# Nanobody variants against an Enterobacterales cytoplasmic protein

A tyrosine stands out on one strand of the target, a cytoplasmic protein from Enterobacterales, offering a ring to pack against and a hydroxyl for hydrogen bonding. The surrounding strands mix hydrophobic and charged side chains. All structures and binding outcomes here are computed predictions, not experimental measurements.

Target: MLAEIIKRCLNNDAGCKSIYHSEKIDTQAEVSIVVNLWEINGEITLLLTREDDLIPASDSVCPECWIKWEVLNAEDVGITPRYASFTSECQQNYWLKRHLPLS

Starting nanobody, numbered sequentially along the chain: AVQLQASGGGFVQPGGSLRLSCAASGFTFSRYGMGWFRQAPGKEREFVSAIDWDGGGTYYADSVKGRFTISRDNSKNTVYLQMNSLRAEDTATYYCAAWASGGSSREGNTLYWGQGTQVTVSS

That tyrosine, target Y20, initially meets binder A50, D52 and Y59 in CDR2 and W99 in CDR3. Further along, CDR3 reaches target E51, D53, W66 and K68. Each trial modifies the parent sequence, meaning the best design so far, and is compared with it.

## Trial 1: D52N+S101T

With D52N+S101T in place, the target is predicted to be engaged worse than by the parent sequence. In CDR2, N52 still rests against target Y20 but loses the aspartate's hydrogen bond to it. In CDR3, T101 touches target V35 as serine does. The lost bond is a plausible cause, although the two substitutions are not separated.

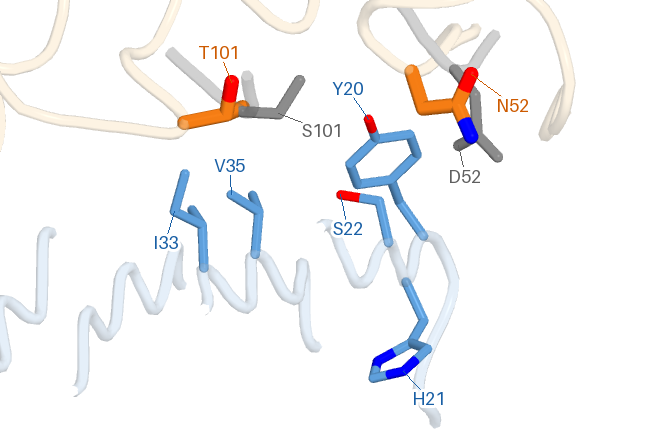
D52N+S101T near target Y20, S22 and V35, with old side chains in gray, new ones in orange and target residues in blue. Here and below, any dashes link polar atoms that lie close in one sampled model; the text counts only contacts that most of the models share.

## Trial 2: S105V+T110N

The S105V+T110N pair enhances predicted affinity for the target. Both lie in CDR3. V105 keeps the backbone hydrogen bonds to target E51 and K68 and adds packing against both, as well as T49, R50 and W66. N110 replaces a loosely contacting threonine, bonding to target T49 and lying against K68. Either added burial or the new bond could help, and both substitutions are carried forward.

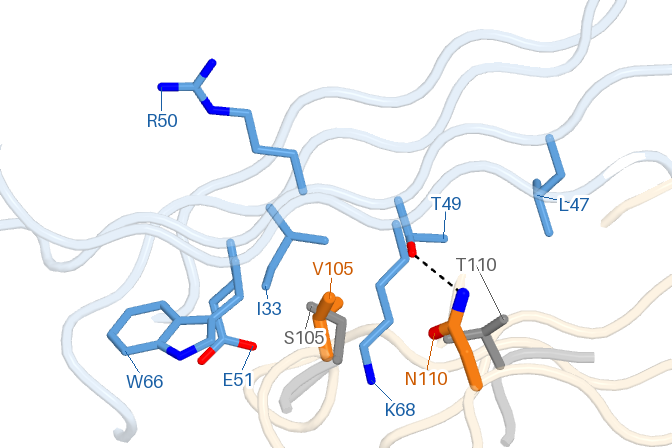
S105V+T110N with target T49, R50, E51, W66 and K68.

## Trial 3: A100V

A100V yields a binder expected to grip the target about as firmly as the parent sequence. This CDR3 alanine only grazes target T49, and valine likewise just brushes V35 and T49. The extra methyl groups seem to find little to bury, and A100 stays.

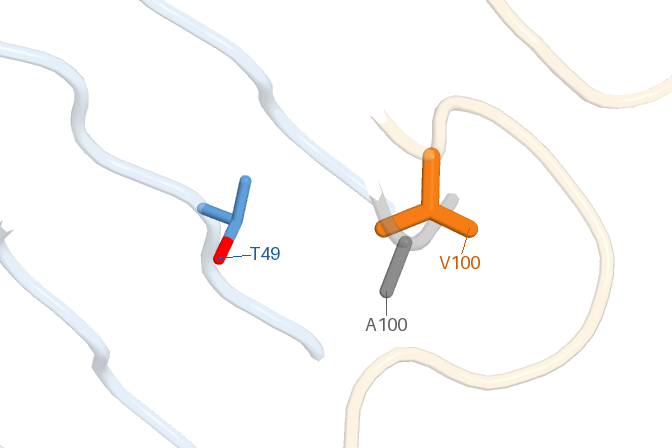
A100V beside target T49.

## Trial 4: R106F

With R106F installed, the nanobody is predicted to be an inferior binder. The CDR3 arginine forms salt bridges with target E51 and D53 and lies against W66, whereas phenylalanine finds no lasting contact. An uncharged ring appears to be a poor replacement beside two carboxylates, so R106 stays.

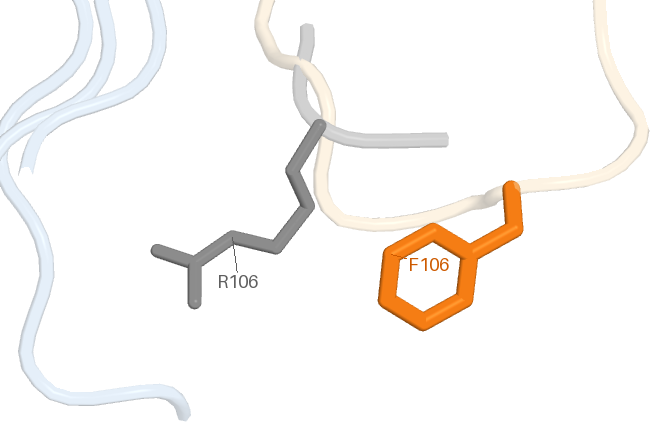
R106F, with the old binder overlaid on the new pose and no target residue near enough to draw.

## Trial 5: G102Y+V105W

If the binder undergoes G102Y+V105W, its complex with the target is expected to form less readily. In CDR3, Y102 bonds to target D26 and packs against I33, both of which glycine hardly reaches. W105, however, gives up valine's contacts with target T49 and R50 and its backbone bonds to E51 and K68. The bulky indole may displace the loop, though the tyrosine's own effect is unresolved.

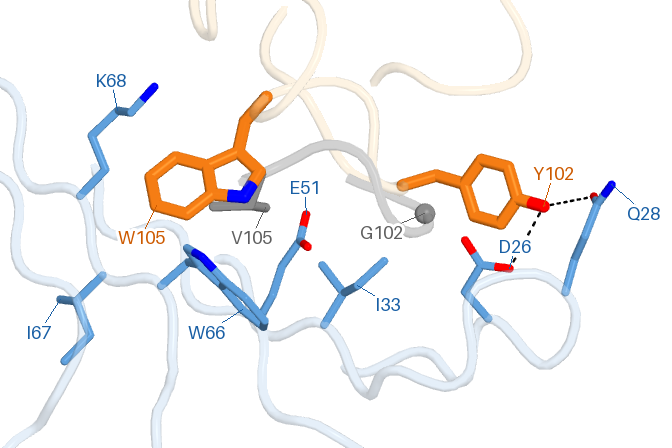
G102Y+V105W with target D26, I33, E51, W66 and K68.

## Trial 6: Y59S

Y59S is predicted to make the binder more potent at binding the target than the parent sequence. Both residues at this CDR2 position touch target Y20, but the hydrogen bond moves from the backbone of target H21 to that of I19. The shorter side chain may place its hydroxyl more comfortably against this strand. S59 joins the parent sequence.

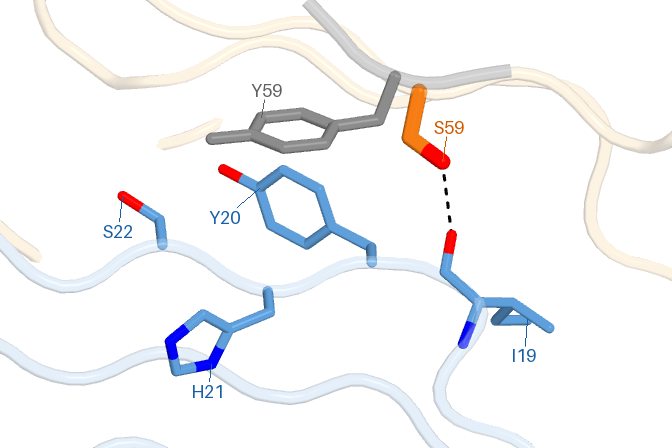
Y59S alongside target I19, Y20 and H21.

## Trial 7: G108L+L111S

With G108L+L111S in CDR3, modelled engagement of the target is worse than with the parent sequence. S111 trades leucine's packing against target E70 for backbone and side-chain hydrogen bonds to it, while L108 loses glycine's backbone bond to target K68. The loop may need glycine's flexibility, but neither substitution is tested alone, and neither is kept.

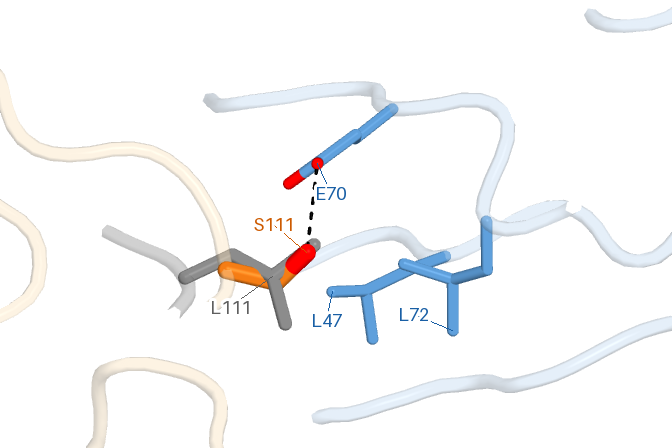
L111S near target L47, E70 and L72.

## Trial 8: V105R

The V105R substitution greatly reduces predicted affinity. Of valine's broad packing and backbone bonds, arginine retains only contact with target W66. Its binder neighbour R106 also loses hold of target D53 and W66. A long, charged side chain seems to fit poorly here and to unsettle the adjoining loop.

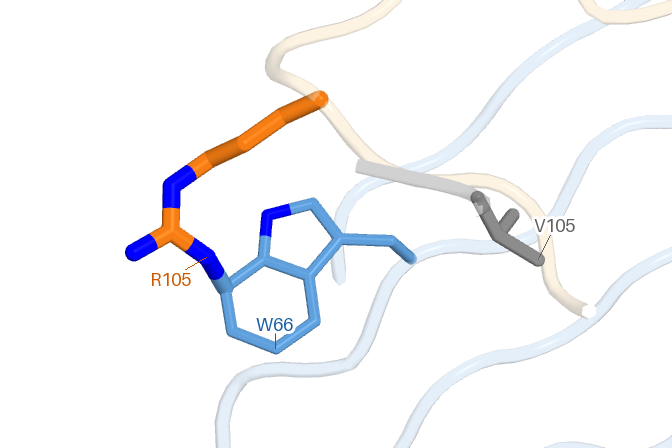
V105R and target W66, with the old binder overlaid on the new pose.

## Trial 9: L111H

L111H yields a binder computed to grip the target less firmly than the parent sequence. Histidine keeps leucine's contact with target E70, adds a hydrogen bond to it and reaches L72. Elsewhere, binder F37, R45 and W99 lose contact with target L72, A74 and T49, respectively. Accommodating the ring may cost more than its bond returns.

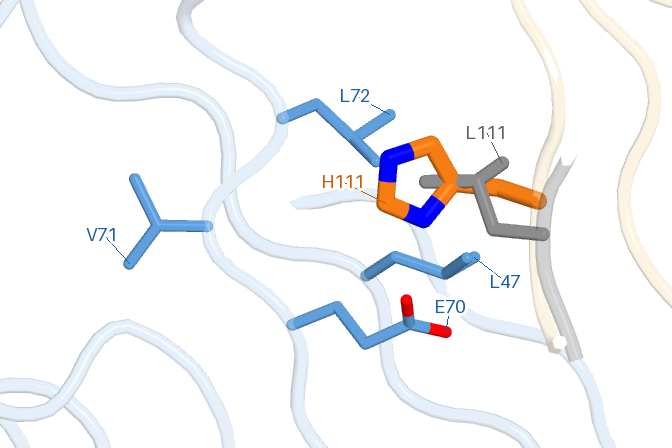
L111H with target L47, E70 and L72.

## Trial 10: S101F+N110Q

With S101F+N110Q installed, the nanobody is expected to prove a far inferior binder. F101 presses against target S22, I33 and V35, where serine has only faint contact, and binder W99 parts from target Y20. The longer Q110 loses asparagine's bond to target T49 and most of its contact with K68. Crowding and a misplaced amide are both possible causes.

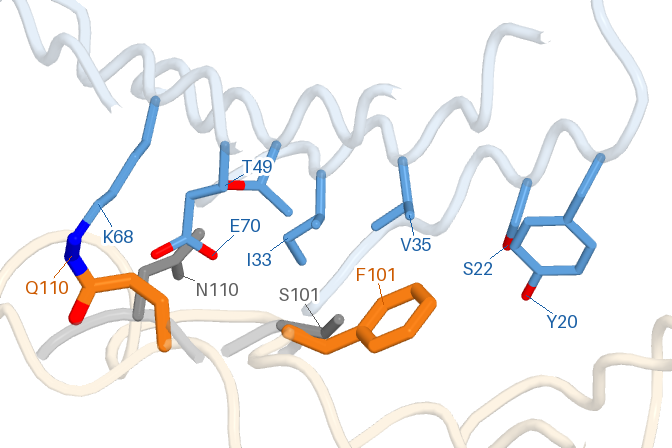
S101F+N110Q among target Y20, I33, V35, T49 and K68.

## Trial 11: V105S

If the binder undergoes V105S, the complex is predicted to form far less readily. Serine hydrogen bonds to target E51 and keeps the backbone bond to K68, but valine's packing across target T49, R50, E51, W66 and K68 disappears. This reversal isolates position 105 and suggests that compact hydrophobic bulk is worth more here than a hydroxyl.

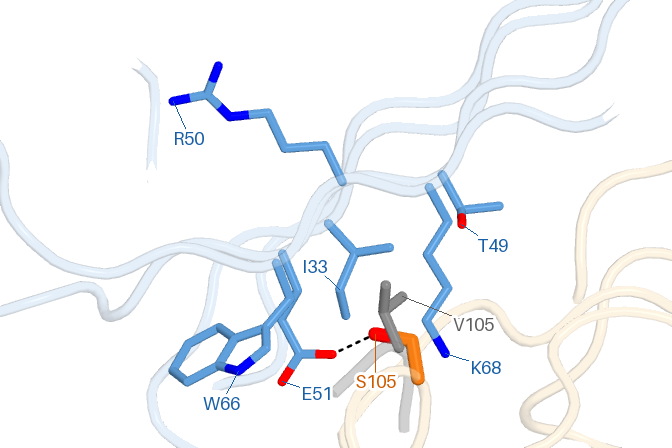
V105S with target T49, R50, E51, W66 and K68.

## Trial 12: G103R

G103R is expected to render the binder less potent at binding the target than the parent sequence. This CDR3 glycine has only glancing contacts. Arginine gains a backbone bond to target E51, but binder S104 and V105 lose theirs, and binder E107 loses its backbone bond to target K68. The loop appears to rearrange without a salt bridge in return.

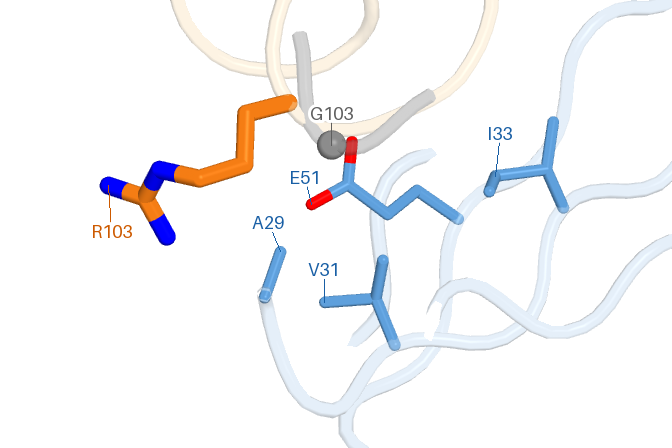
G103R near target A29, V31, I33 and E51.

## Trial 13: D52G

With D52G in place, predicted engagement of the target falls below that of the parent sequence. The aspartate bonds to target Y20 and S22 and forms a salt bridge with K24, while glycine merely skims Y20. Binder D54 also loses its salt bridge to target K24, suggesting that D52 helps organize this part of CDR2.

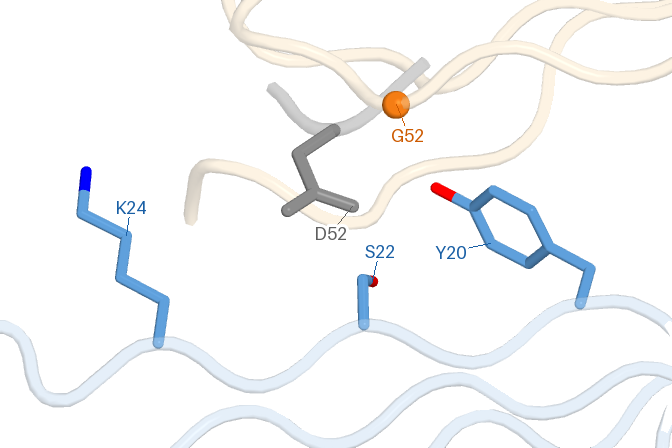
D52G with target Y20, S22 and K24.

## Trial 14: D54L+R106N

The D54L+R106N pair sharply reduces computed affinity. In CDR2, leucine loses the aspartate's salt bridge to target K24 and finds no stable partner. In CDR3, N106 still touches target W66 but lacks arginine's salt bridges to E51 and D53. Removing complementary charge from both loops probably explains the drop, though each substitution's share is unknown.

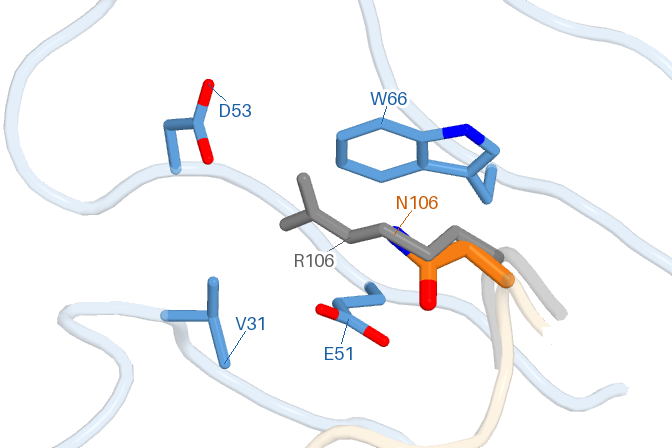
R106N beside target E51, D53 and W66.

## Trial 15: D52T+V105Y

D52T+V105Y yields a binder predicted to grip far less firmly than the parent sequence. T52 touches target Y20 without the aspartate's polar links to Y20, S22 and K24. Y105 preserves the backbone bonds to target E51 and K68 but loses valine's packing. Both losses resemble earlier ones at these positions, and either could contribute.

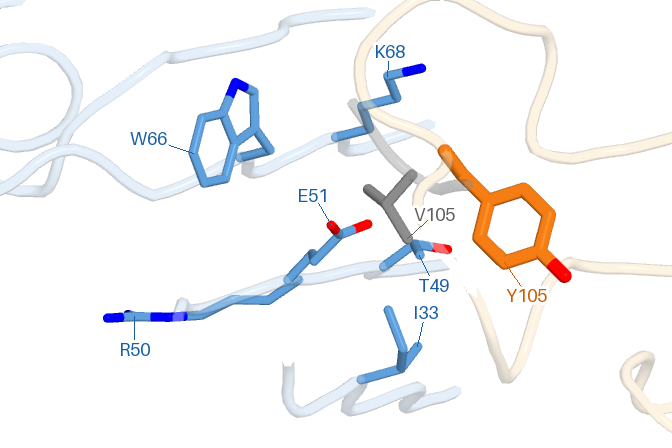
V105Y with target T49, E51, W66 and K68.

## Trial 16: L111T

With L111T installed, the nanobody is modelled as a superior binder. Where leucine simply leans on target E70, threonine bonds to it through backbone and side chain and also packs against L72. Binder R45, G103 and N110 gain hydrogen bonds to target L72, E51 and K68, respectively, though binder V105 loses its backbone bond to K68. Threonine may suit this spot by combining serine's bonding with histidine's reach to L72, without a bulky ring. T111 is carried forward.

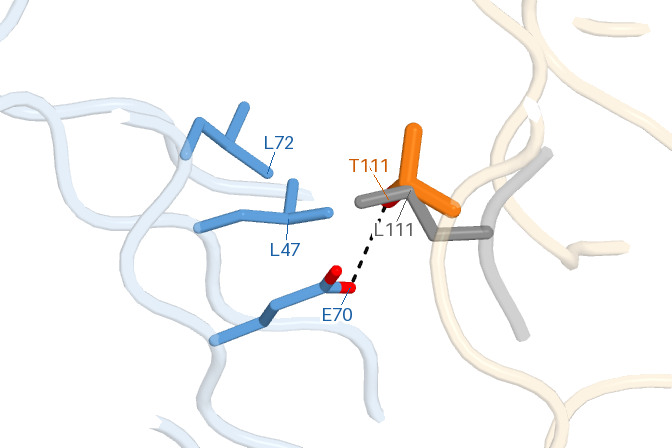
L111T with target L47, E70 and L72.

## Trial 17: S101R

If the binder undergoes S101R, its complex is expected to form far less readily. Arginine replaces serine's marginal contacts with a salt bridge to target D26 and packing against I33. However, binder R45 and S104 lose hydrogen bonds to target L72 and E51, and binder V105 leaves target T49. The large side chain may shift the surrounding interface, and S101 stays.

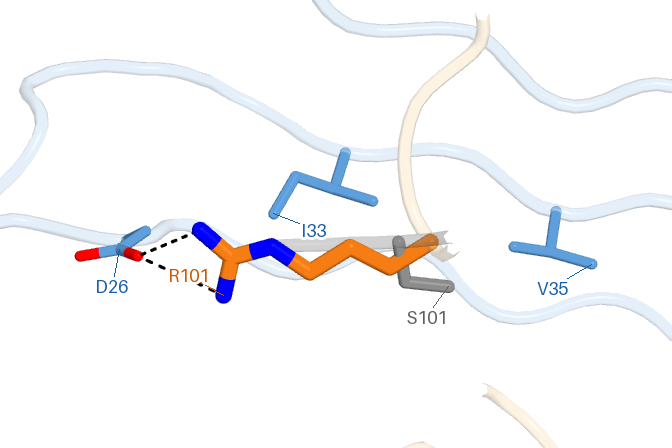
S101R near target D26, I33 and V35.

## The resulting design

The best design carries Y59S+S105V+T110N+L111T. It is predicted to bind far better than the starting nanobody, with a confidently modelled interface.

Final sequence: AVQLQASGGGFVQPGGSLRLSCAASGFTFSRYGMGWFRQAPGKEREFVSAIDWDGGGTSYADSVKGRFTISRDNSKNTVYLQMNSLRAEDTATYYCAAWASGGSVREGNNTYWGQGTQVTVSS

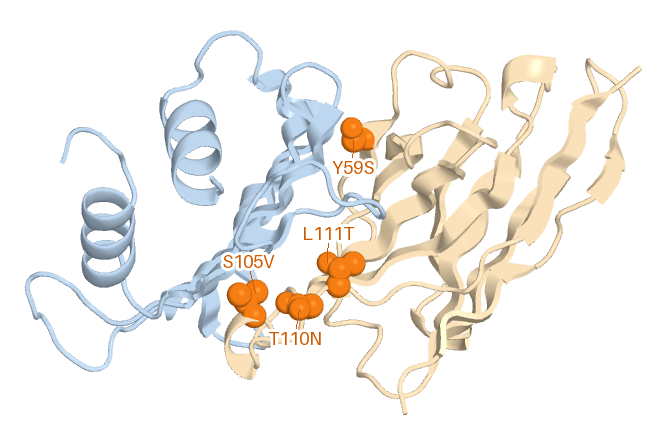
The whole final complex, with the target in pale blue, the binder in pale orange and side chains that differ from the start as orange spheres.

## What this target wants from a binder

Around target Y20 and K24, the predictions favor an acidic CDR2. Binder D52 supplies hydrogen bonds and joins D54 in pairing with the lysine, while a small hydroxyl side chain at binder position 59 reaches the target backbone. Binder F47, W53 and W99 provide aromatic packing nearby, although no trial varies them.

In CDR3, the predictions favor a compact valine at 105 against target T49 and W66, arginine at 106 facing target E51 and D53, and threonine at 111 beside target E70 and L72. Binder N110 bonds to target K68 in the final model, but its separate benefit is untested.

The predictions disfavor removing the charge at binder position 52 or 106, or replacing V105 with serine or arginine. Variants with aromatics at 105, large residues at 101, or bulk in place of G102, G103 or G108 also fare worse, though most of these carry a second substitution. A new hydrogen bond or salt bridge is not enough on its own: the favored side chains are modest in size and fit while leaving most of the neighbouring contacts in place.